Scientist: The target is an SRPBCC family protein from an unclassified Streptomyces, and the binder is a nanobody.

Target sequence: MPDFEFSTHIDAPIERAWSVVSDIGGWPELTPSIDSVESLDTDSVLVGNRFSIKQPKLRQAVWTVTEIREGHSFTWESKSGGITTRGVHALTEENGGVKLTLSVHQSGVLAGIVGVLAGSTTRRYLSLEGNGIKKHSEQAAS

Starting nanobody, numbered sequentially along the chain shown: QVQLVESGGGLVQVGGSLRLSCVVSGSKVRARAMGWYRQAPGKRREMVADIISGRSTFYAGSVKGRFTISRDNAKKTSYLQMNNVKPEDTGVYYCRLLTFNDYWGQGTQVTVSS

In silico complex, binder last:
């Protein structure tokens, strides 16, 4: 069971939602919760590819893709200060569209302490990211 | 500050071709997701095509197979190649930068004549 989870419905085809989710380099433009992304290998979501990500009020972190189910989900991990943070971005088809699920699990020697101190920020950033993905996947003329 | 400038609009004969360009300038945004929209007289603005990361493209059904969107990442420029144009393609074409702040160009007129 993840420590933090955000889910939302996206009224768009799964292929479109995946194109938004998997463009990690574009995330600073999707959400105010991400200041910058630098691809350390290639721009693609591929196992072993690394992304350096800076978020407001958080230290810069390197995320490594550990698993991908093409068109549906990817998992990545970041390690810092005795803590491993595992993130999952998952899409599942549901009636009328797609369910986006963003989840975070922290483990390691200091995970309990840091999880308490950073929990509200993590929840807020997941919701901002998820809502940004939803908005851009659904695209409507204004 | 972010500016989007469309160009390449004009008069084109039915069955002809036209290429629209949209340049993003004056910004630290990467402009990785860009789209084209159009508004015909008396109609609502509608999505025509967009491109994500320079490679994932999506089209309205009415233009699929006739229009092609592309992007030059280095120039922060999106192109809309309009082939085999029809009278219903007439309208003002707007470029859109797909970010959380949502930016639009001022539009460029495309008029299809017989």
């Amino acid at each position: 069971m993840p420590d933090f989870e955000f889910s939302t419905h996206i009224d768009a085809p799964i292929e479109r939602a995946w194109s938004v989710v998997s463009d990690i380099g574009g995330w600073p433009e999707l959400t105010p919760s991400i200041d910058s992304v630098e691809s350390l290998d290639t721009d693609s979501v591929l196992v072993g590819n690394r992304f350096s990500i800076k978020q407001p009020k958080l230290r810069q972190a390197v995320w490594t893709v550990t698993e991908i189910r093409e068109g549906h989900s990817f998992t990545w991990e970041s390690k810092s200060g005795g803590i491993t943070t595992r993130g999952v971005h998952a899409l599942t088809e549901e009636n009328g569209g797609v369910k986006l699920t963003l989840s975070v699990h922290q483990s390691g020697v200091l995970a309990g302490i840091v999880g308490v101190l950073a929990g509200s920020t993590t929840r807020r950033y997941l919701s901002l990211e998820g809502n940004g993905i939803k908005k851009h996947s659904e695209q409507a003329a204004s | 500050q972010v500016q989007l400038v469309e160009s390449g609009g004009g008069l084109v004969q039915v069955g002809g071709s036209l290429r629209l360009s949209c340049v993003v300038s004056g910004s630290k945004v990467r402009a990785r997701a860009m789209g084209w929209y159009r508004q015909a007289p008396g109609k609502r603005r509608e999505m025509v095509a967009d491109i994500i990361s320079g490679r994932s493209t999506f089209y309205a059904g009415s233009v699929k197979g006739r229009f092609t969107i592309s992007r030059d990442n280095a120039k922060k420029t999106s192109y809309l190649q309009m082939n085999n144009v029809k009278p219903e393609d007439t309208g003002v074409y707007y470029c859109r930068l797909l970010t959380f702040n949502d930016y639009w160009g001022q539009g460029t007129q495309v008029t299809v004549s017989s």

Structures and outcomes alike are computed: every change in binding given here is a prediction, not a measurement.

Scientist: The first round pairs Asp50Glu in CDR2 with Leu98Ile in CDR3. What do the old residues do?

Colleague: Asp50 of the nanobody forms a salt bridge with the target's Arg16, and the backbone of Leu98 hydrogen-bonds to the target's His136. The double mutant is predicted to bind much more weakly, so the starting design stays the reference. The model finds no reliable placement for the mutant, so there are no new contacts to read. Glutamate keeps the negative charge but is longer, which may suit Arg16 less well; the pair can't say which mutation matters more.

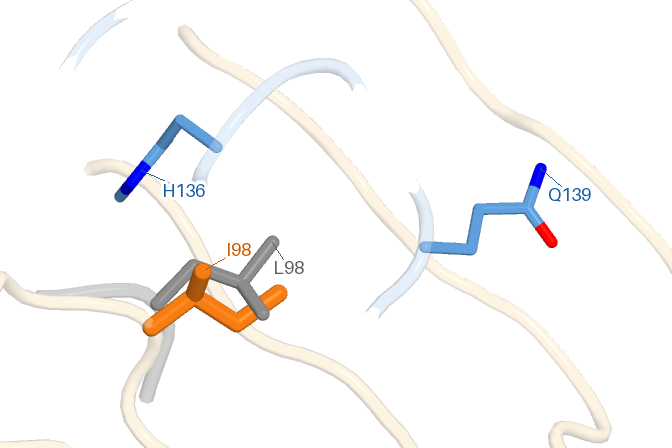
Close-up of Leu98Ile with the target's His136 and Gln139; the old side chain is gray, the new one orange and the target's residues blue. The close-ups each come from a single predicted structure, whose polar contacts are dashed; the description keeps to bonds found in a majority of the models.

Scientist: Next come Thr99Lys and Phe100Ser, neighbors in CDR3. What is at stake there?

Colleague: Thr99 packs against the target's Glu29, and its backbone hydrogen-bonds to His136. Phe100 lies against target residues Glu29, Leu30, Thr31 and Pro32, with a backbone-to-backbone hydrogen bond to Glu29. This round comes out far behind in the prediction, and the reference is unchanged. Again the mutant has no trustworthy pose. A likely factor is that serine is too small and polar to replace phenylalanine beside Leu30 and Pro32, though lysine arrives at the same time.

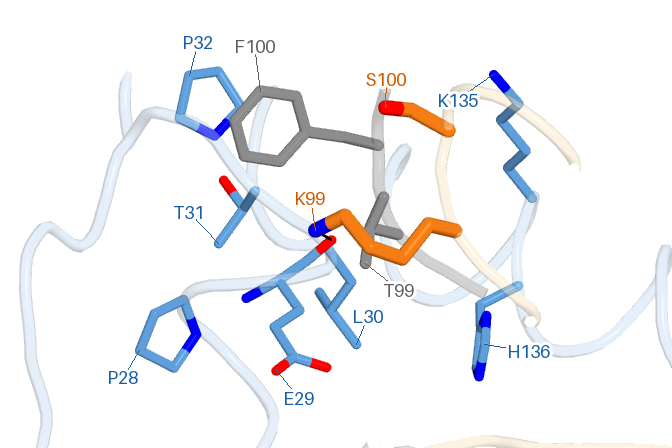
Close-up of Phe100Ser and Thr99Lys with target residues including Glu29, Leu30, Pro32 and His136.

Scientist: What about Ile52Leu in CDR2 together with Thr99Ser in CDR3?

Colleague: Ile52 packs on the target's Val20, and Thr99 has the contacts with Glu29 and His136 just described. The calculation favors this pair, and it becomes the new reference. Leu52 now reaches both Ser19 and Val20 of the target. Ser99 keeps its backbone bond to His136, and its side chain hydrogen-bonds to the backbone of Glu29. Nearby, Ser53 gains a hydrogen bond to Glu29 and the backbone of Gly54 one to Asp23.

Scientist: Does anything get worse?

Colleague: Yes. In CDR1, Arg30 and Ala31 lose backbone hydrogen bonds to Glu29, and Arg32 loses its salt bridge with Asp23. The gains presumably outweigh those losses, but the two mutations can't be credited separately.

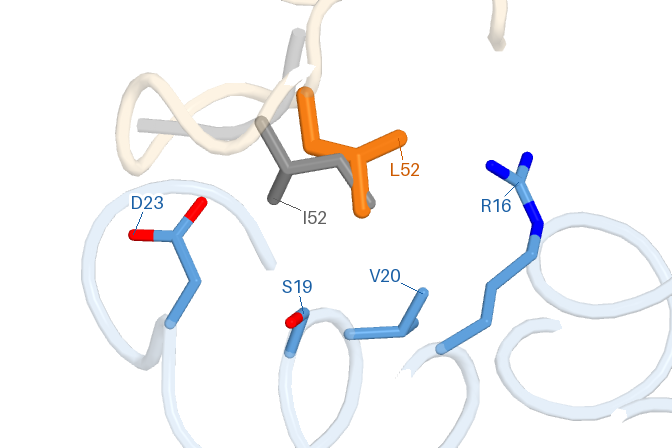
Close-up of Ile52Leu with the target's Arg16, Ser19, Val20 and Asp23.

Scientist: On that reference, the next round tries Arg30Tyr in CDR1 and Asp50Tyr in CDR2.

Colleague: Arg30 makes only slight contact with the target, near Gly25, Glu29 and Val37. Asp50 still holds its salt bridge with Arg16. The combination is predicted to impair binding severely, so the reference stands. No dependable pose emerges. Tyrosine carries no negative charge to pair with Arg16, which probably hurts, though Arg30Tyr may contribute.

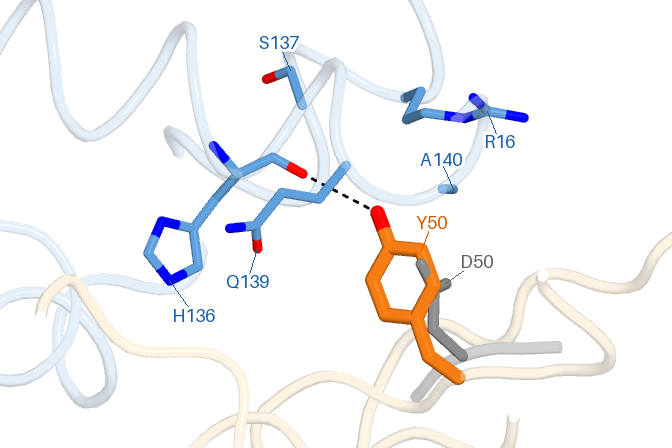
Close-up of Asp50Tyr with target residues including Arg16, His136 and Gln139.

Scientist: Now Ala31Ser in CDR1 and Phe58Asn in CDR2. What do those positions touch?

Colleague: Ala31 has little more than a glancing contact with the target's Glu29, while Phe58 packs on Arg16 and Ser19. Binding is predicted to weaken, and the reference is kept. Ser31 does pack on Glu29, but Asn58 retains only a faint contact with Arg16. Elsewhere, Ser53 loses its hydrogen bond to Glu29 and Leu98 its backbone bond to His136, while Ser99 and Phe100 pick up contacts with Glu29. The smaller, polar asparagine probably gives up much of phenylalanine's packing surface, though the pair leaves this unproven.

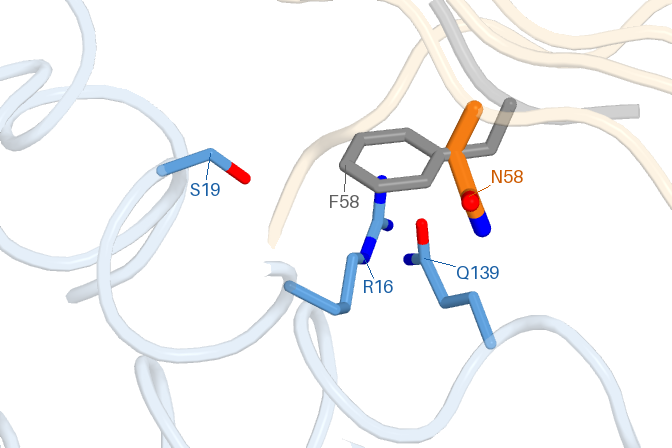
Close-up of Phe58Asn with the target's Arg16, Ser19 and Gln139.

Scientist: Here is a single mutation, Gly54Asn in CDR2. Glycine has no side chain, so what can it be doing?

Colleague: Its backbone hydrogen-bonds to the target's Asp23. On its own, Gly54Asn is strongly disfavored by the calculation, and the reference remains. There is no confident model of the mutant to inspect. Glycine is unusually flexible, so a bulkier residue may disturb the loop, but the contacts can't confirm that.

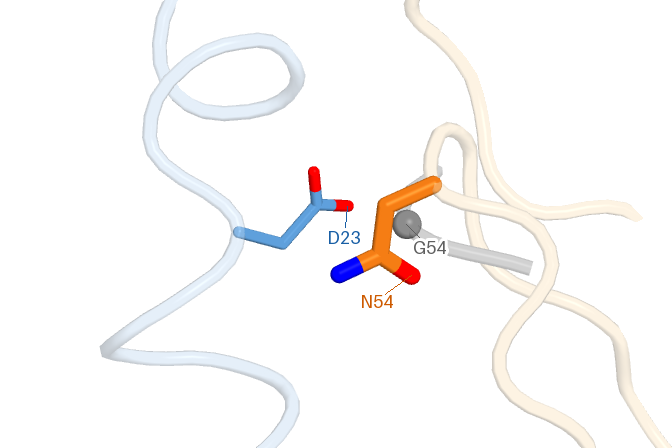
Close-up of Gly54Asn with the target's Asp23.

Scientist: Phe100Ser returns, this time without the lysine at 99. What does Phe100 touch in the current reference?

Colleague: It packs on the target's Leu30, Thr31 and Pro32, and its backbone hydrogen-bonds to Glu29 and Lys135. The single mutant is predicted to bind far more weakly, so nothing carries forward. Its pose can't be trusted either. Since Phe100Ser is alone here, the loss belongs to it, most simply because serine offers too little hydrophobic surface for this patch.

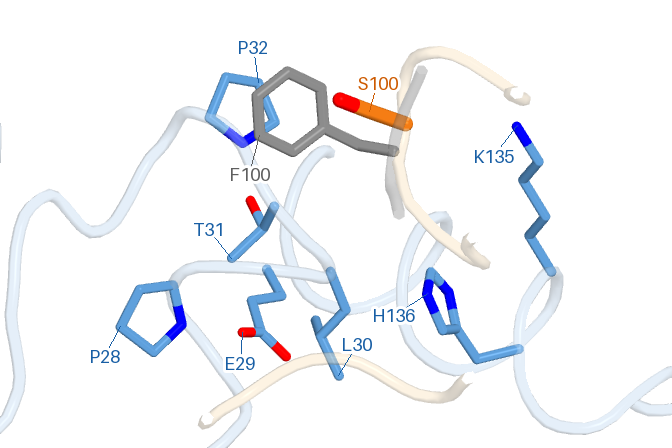
Close-up of Phe100Ser, laid onto the earlier design's pose, with target residues including Glu29, Leu30, Pro32 and Lys135.

Scientist: Next are Leu52Arg in CDR2 and Arg96Lys in CDR3.

Colleague: Leu52 packs on the target's Ser19 and Val20, and the side chain of Arg96 hydrogen-bonds to the backbone of Ala140. Together the changes put the design far behind the reference, which stays in place. The prediction settles on no clear binding mode. A charged arginine is a poor substitute for leucine against Val20, and the target's Arg16 nearby is also positive. Arg96Lys keeps its charge, but its share of the loss is unknown.

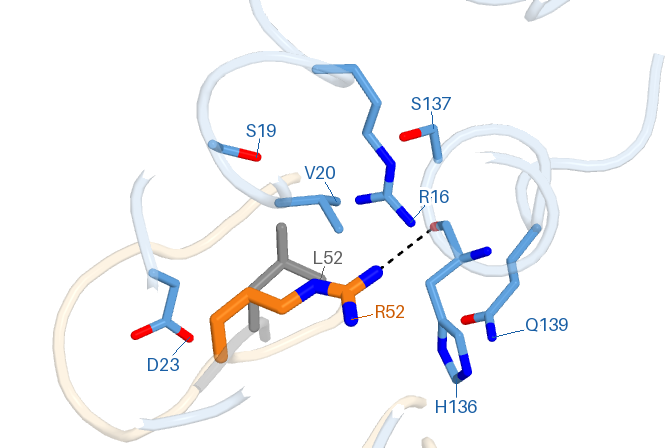
Close-up of Leu52Arg with target residues including Arg16, Ser19, Val20 and Asp23.

Scientist: Back to position 100 with another single mutation, Phe100Leu. The aromatic ring goes, but the residue stays hydrophobic.

Colleague: The old contacts are those of the last Phe100 round: packing on Leu30, Thr31 and Pro32, plus backbone bonds to Glu29 and Lys135. Phe100Leu is predicted to improve binding and becomes the reference. Leu100 packs on Glu29, Leu30, Thr31 and Pro32 and keeps the backbone pairing with Glu29, though the bond to Lys135 goes. Tyr37 in the framework gains a hydrogen bond to the backbone of the target's Gln139, while Ser53 and Leu98 each lose one. Hydrophobic character seems to matter here more than an aromatic ring.

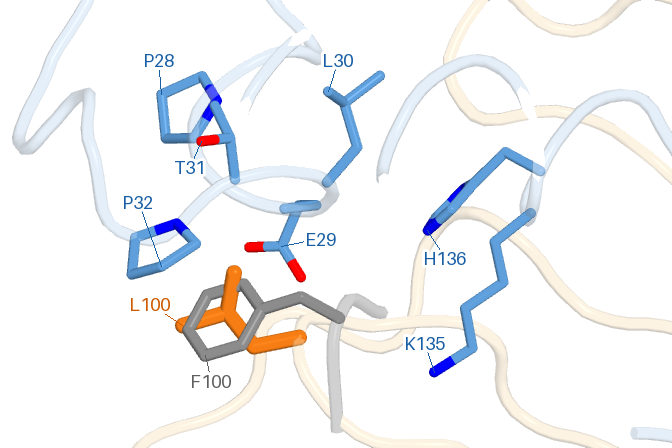
Close-up of Phe100Leu with target residues including Glu29, Leu30, Thr31 and Pro32.

Scientist: The next round changes two CDR2 neighbors, Ser53His and Gly54Leu.

Colleague: Both face the target's Asp23: Ser53 through a side-chain hydrogen bond, Gly54 through its backbone. The pair comes out behind in the prediction, and the reference holds. Yet His53 packs on Asp23, Gly25 and Gly26 and makes a backbone bond to Asp23, and Leu54 packs on Asp23 and Asp43. More contact doesn't mean a better score here. One plausible problem is that leucine, being hydrophobic, gains little beside two acidic residues.

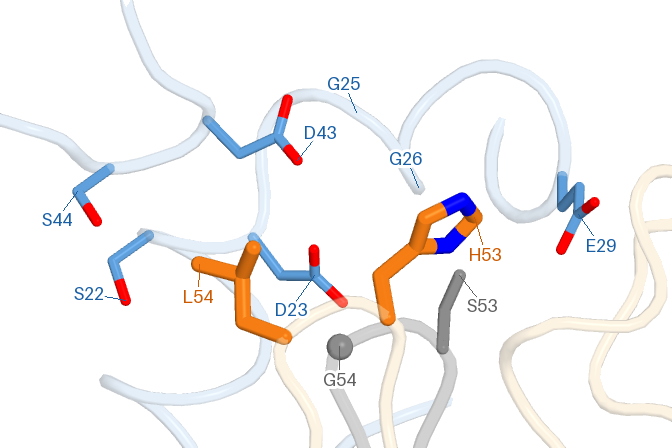
Close-up of Ser53His and Gly54Leu with target residues including Asp23, Gly25, Gly26 and Asp43.

Scientist: Gly54Asn comes back, now joined by Ala33Ile in CDR1.

Colleague: Ala33 has no steady contact with the target, and Gly54 still has its backbone bond to Asp23. This time the pair is predicted to strengthen binding, and both mutations enter the reference. Ile33 packs on the target's His136, while Asn54 has only a marginal contact with Asp23. Arg32 also regains its salt bridge with Asp23, packs on Gly26 and bonds to the backbone of Val20.

Scientist: Then why does Gly54Asn fail alone?

Colleague: The contacts don't settle it. The earlier test also has phenylalanine at 100, so the background differs. Ile33's added hydrophobic surface may help, but the pair doesn't isolate it.

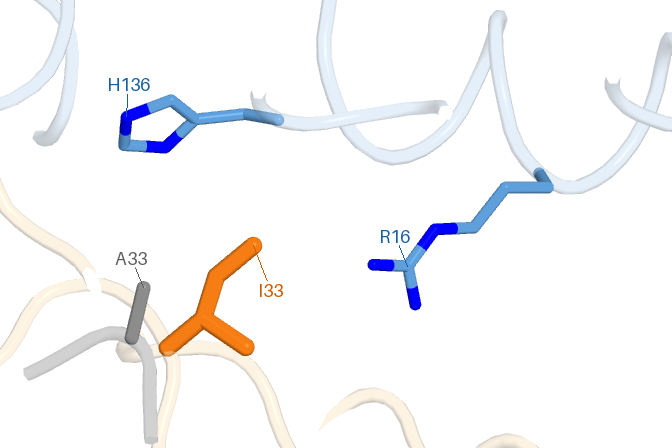
Close-up of Ala33Ile with the target's Arg16 and His136.

Scientist: Two glycines follow in CDR2, Asp50Gly and Ser56Gly.

Colleague: Asp50 now has both its salt bridge with Arg16 and a hydrogen bond to Gln139 of the target. Ser56 has no lasting contact. The double mutant is predicted to bind much more weakly, leaving the reference as it is, and its pose is unreliable. Glycine has no side chain to answer Arg16's charge, so losing Asp50 is the likelier cause, though not an isolated one.

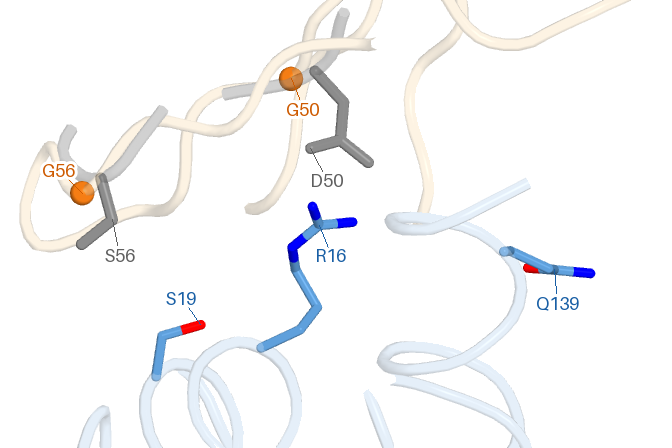
Close-up of Asp50Gly and Ser56Gly with the target's Arg16, Ser19 and Gln139.

Scientist: Next, CDR1 takes Val29Ser and Arg32Gly. Arg32 looks busy in the current reference.

Colleague: It is. It has a salt bridge with Asp23, hydrogen bonds to His136 and to the backbones of Val20 and Gly26, and packing across several target residues. Val29 has no steady contact. Even so, the calculation favors the double mutant, which becomes the reference. Ser29 hydrogen-bonds to the target's Glu29, and Ala31 and Ser99 now pack on that same glutamate. Gly32 hardly meets it, and Arg30 loses its packing there.

Scientist: So a salt bridge is given up at no predicted cost?

Colleague: At no net cost. Serine's polar side chain suits Glu29 better than valine's, but the contacts don't explain why losing Arg32 is tolerated.

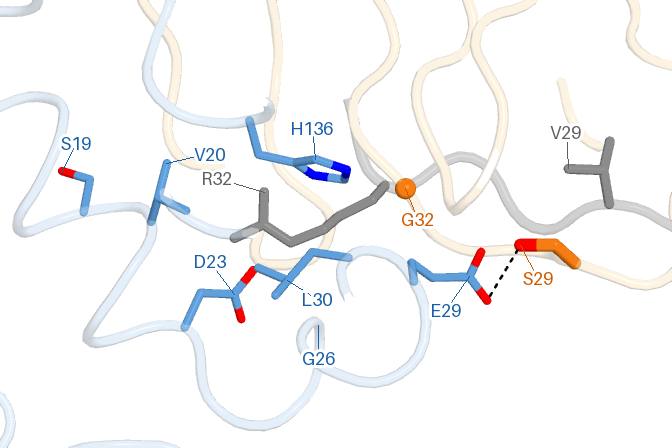
Close-up of Arg32Gly and Val29Ser with target residues including Asp23, Gly26, Glu29 and His136.

Scientist: CDR3 again: Leu98Val with Leu100Phe, which restores the original residue at 100.

Colleague: Leu98 packs on the target's Lys135 and His136, and Leu100 on Glu29, Leu30, Thr31 and Pro32. The round is predicted to impair binding, so the reference keeps both leucines. Val98 holds on to His136 but not Lys135, in line with its shorter side chain. Phe100 actually touches more, adding Pro28 and a backbone bond to Lys135, so contacts alone don't account for the result.

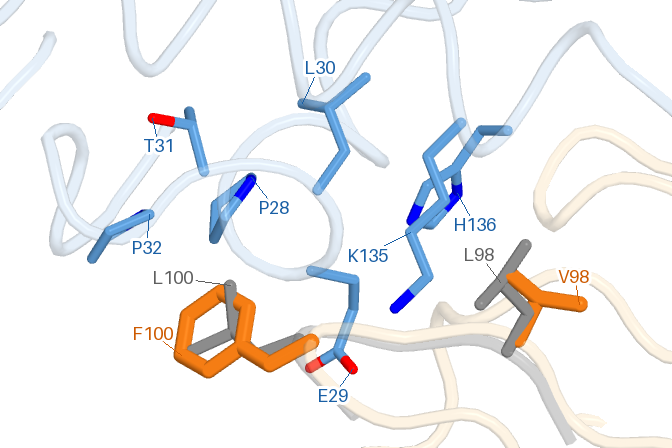
Close-up of Leu100Phe and Leu98Val with target residues including Glu29, Leu30, Lys135 and His136.

Scientist: Then Asn54Val in CDR2 and Leu98Phe in CDR3.

Colleague: Asn54 packs on the target's Asp23, and Leu98 on Lys135 and His136. Disfavored by the calculation, this pair leaves the reference untouched. Both new residues keep the same packing partners, and the only listed loss is Ala31's contact with Glu29. That gives little explanation; valine's lack of polarity beside Asp23 may be part of it.

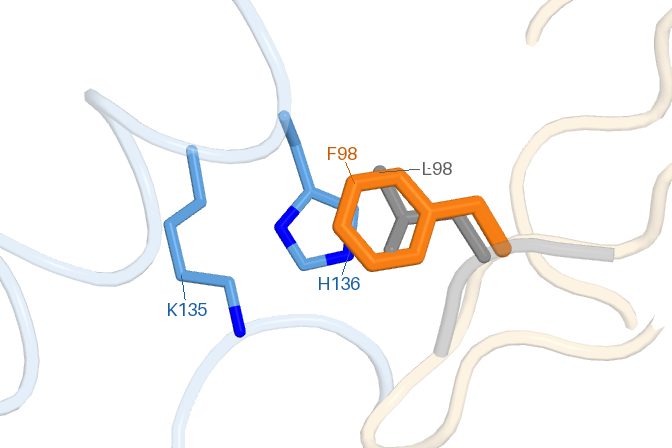
Close-up of Leu98Phe with the target's Lys135 and His136.

Scientist: And Asn54Pro with Phe58Gly, both in CDR2?

Colleague: Asn54 packs on Asp23, and Phe58 on Arg16 and Ser19. Binding is predicted to weaken greatly, and the reference is retained. No pose is secure enough to interpret. Glycine removes the whole aromatic side chain at 58, a probable cause, but proline's rigidity at 54 could also contribute.

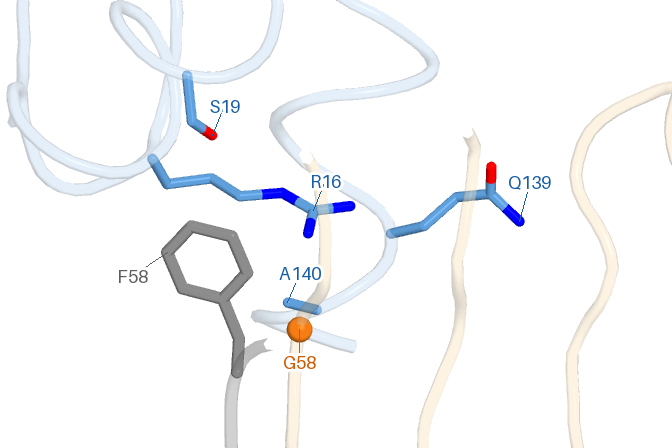
Close-up of Phe58Gly with the target's Arg16, Ser19, Gln139 and Ala140.

Scientist: Which design is best overall?

Colleague: The reference from the Val29Ser and Arg32Gly round. It also carries Ala33Ile, Ile52Leu, Gly54Asn, Thr99Ser and Phe100Leu, and is predicted to bind far more tightly than the start.

Final nanobody: QVQLVESGGGLVQVGGSLRLSCVVSGSKSRAGIMGWYRQAPGKRREMVADILSNRSTFYAGSVKGRFTISRDNAKKTSYLQMNNVKPEDTGVYYCRLLSLNDYWGQGTQVTVSS

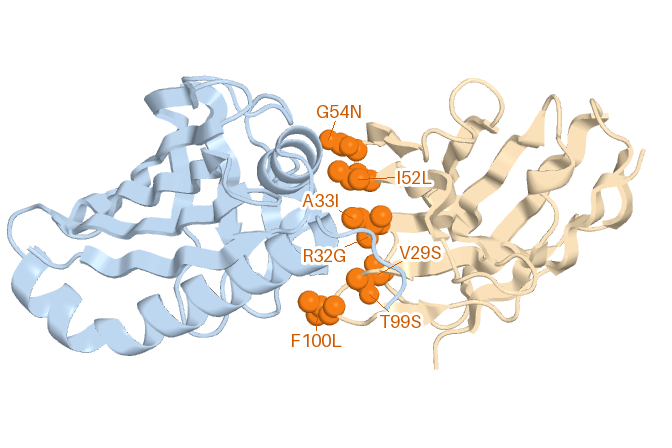
The whole final complex, with the target pale blue, the binder pale orange, and the side chains that differ from the start as orange spheres.

Scientist: What, then, does this target want from a binder?

Colleague: The predictions favor an acid at 50, specifically aspartate, facing the target's Arg16. Glutamate, tyrosine and glycine all fall far behind there, though always with a second mutation. Beside it, they favor phenylalanine at 58 over asparagine or glycine, with the same caveat, and leucine at 52 against Ser19 and Val20, where arginine is best avoided.

In CDR3, position 100 gives the clearest lesson. It needs a hydrophobic side chain against Leu30 and Pro32: leucine beats phenylalanine, and serine fails even alone. Leucine is also the safest choice at 98, since isoleucine, valine and phenylalanine all appear in losing pairs.

Around the target's acidic residues, small polar side chains do well: Ser29 and Ser99 near Glu29, and Ser53 near Asp23. Position 54 depends on its surroundings: asparagine fails in one background and is accepted in another, while leucine, valine and proline occur only in losing pairs. Isoleucine at 33, against His136, belongs to a favored pair. And Arg32 is a caution: a residue with many modelled contacts isn't necessarily one the design needs.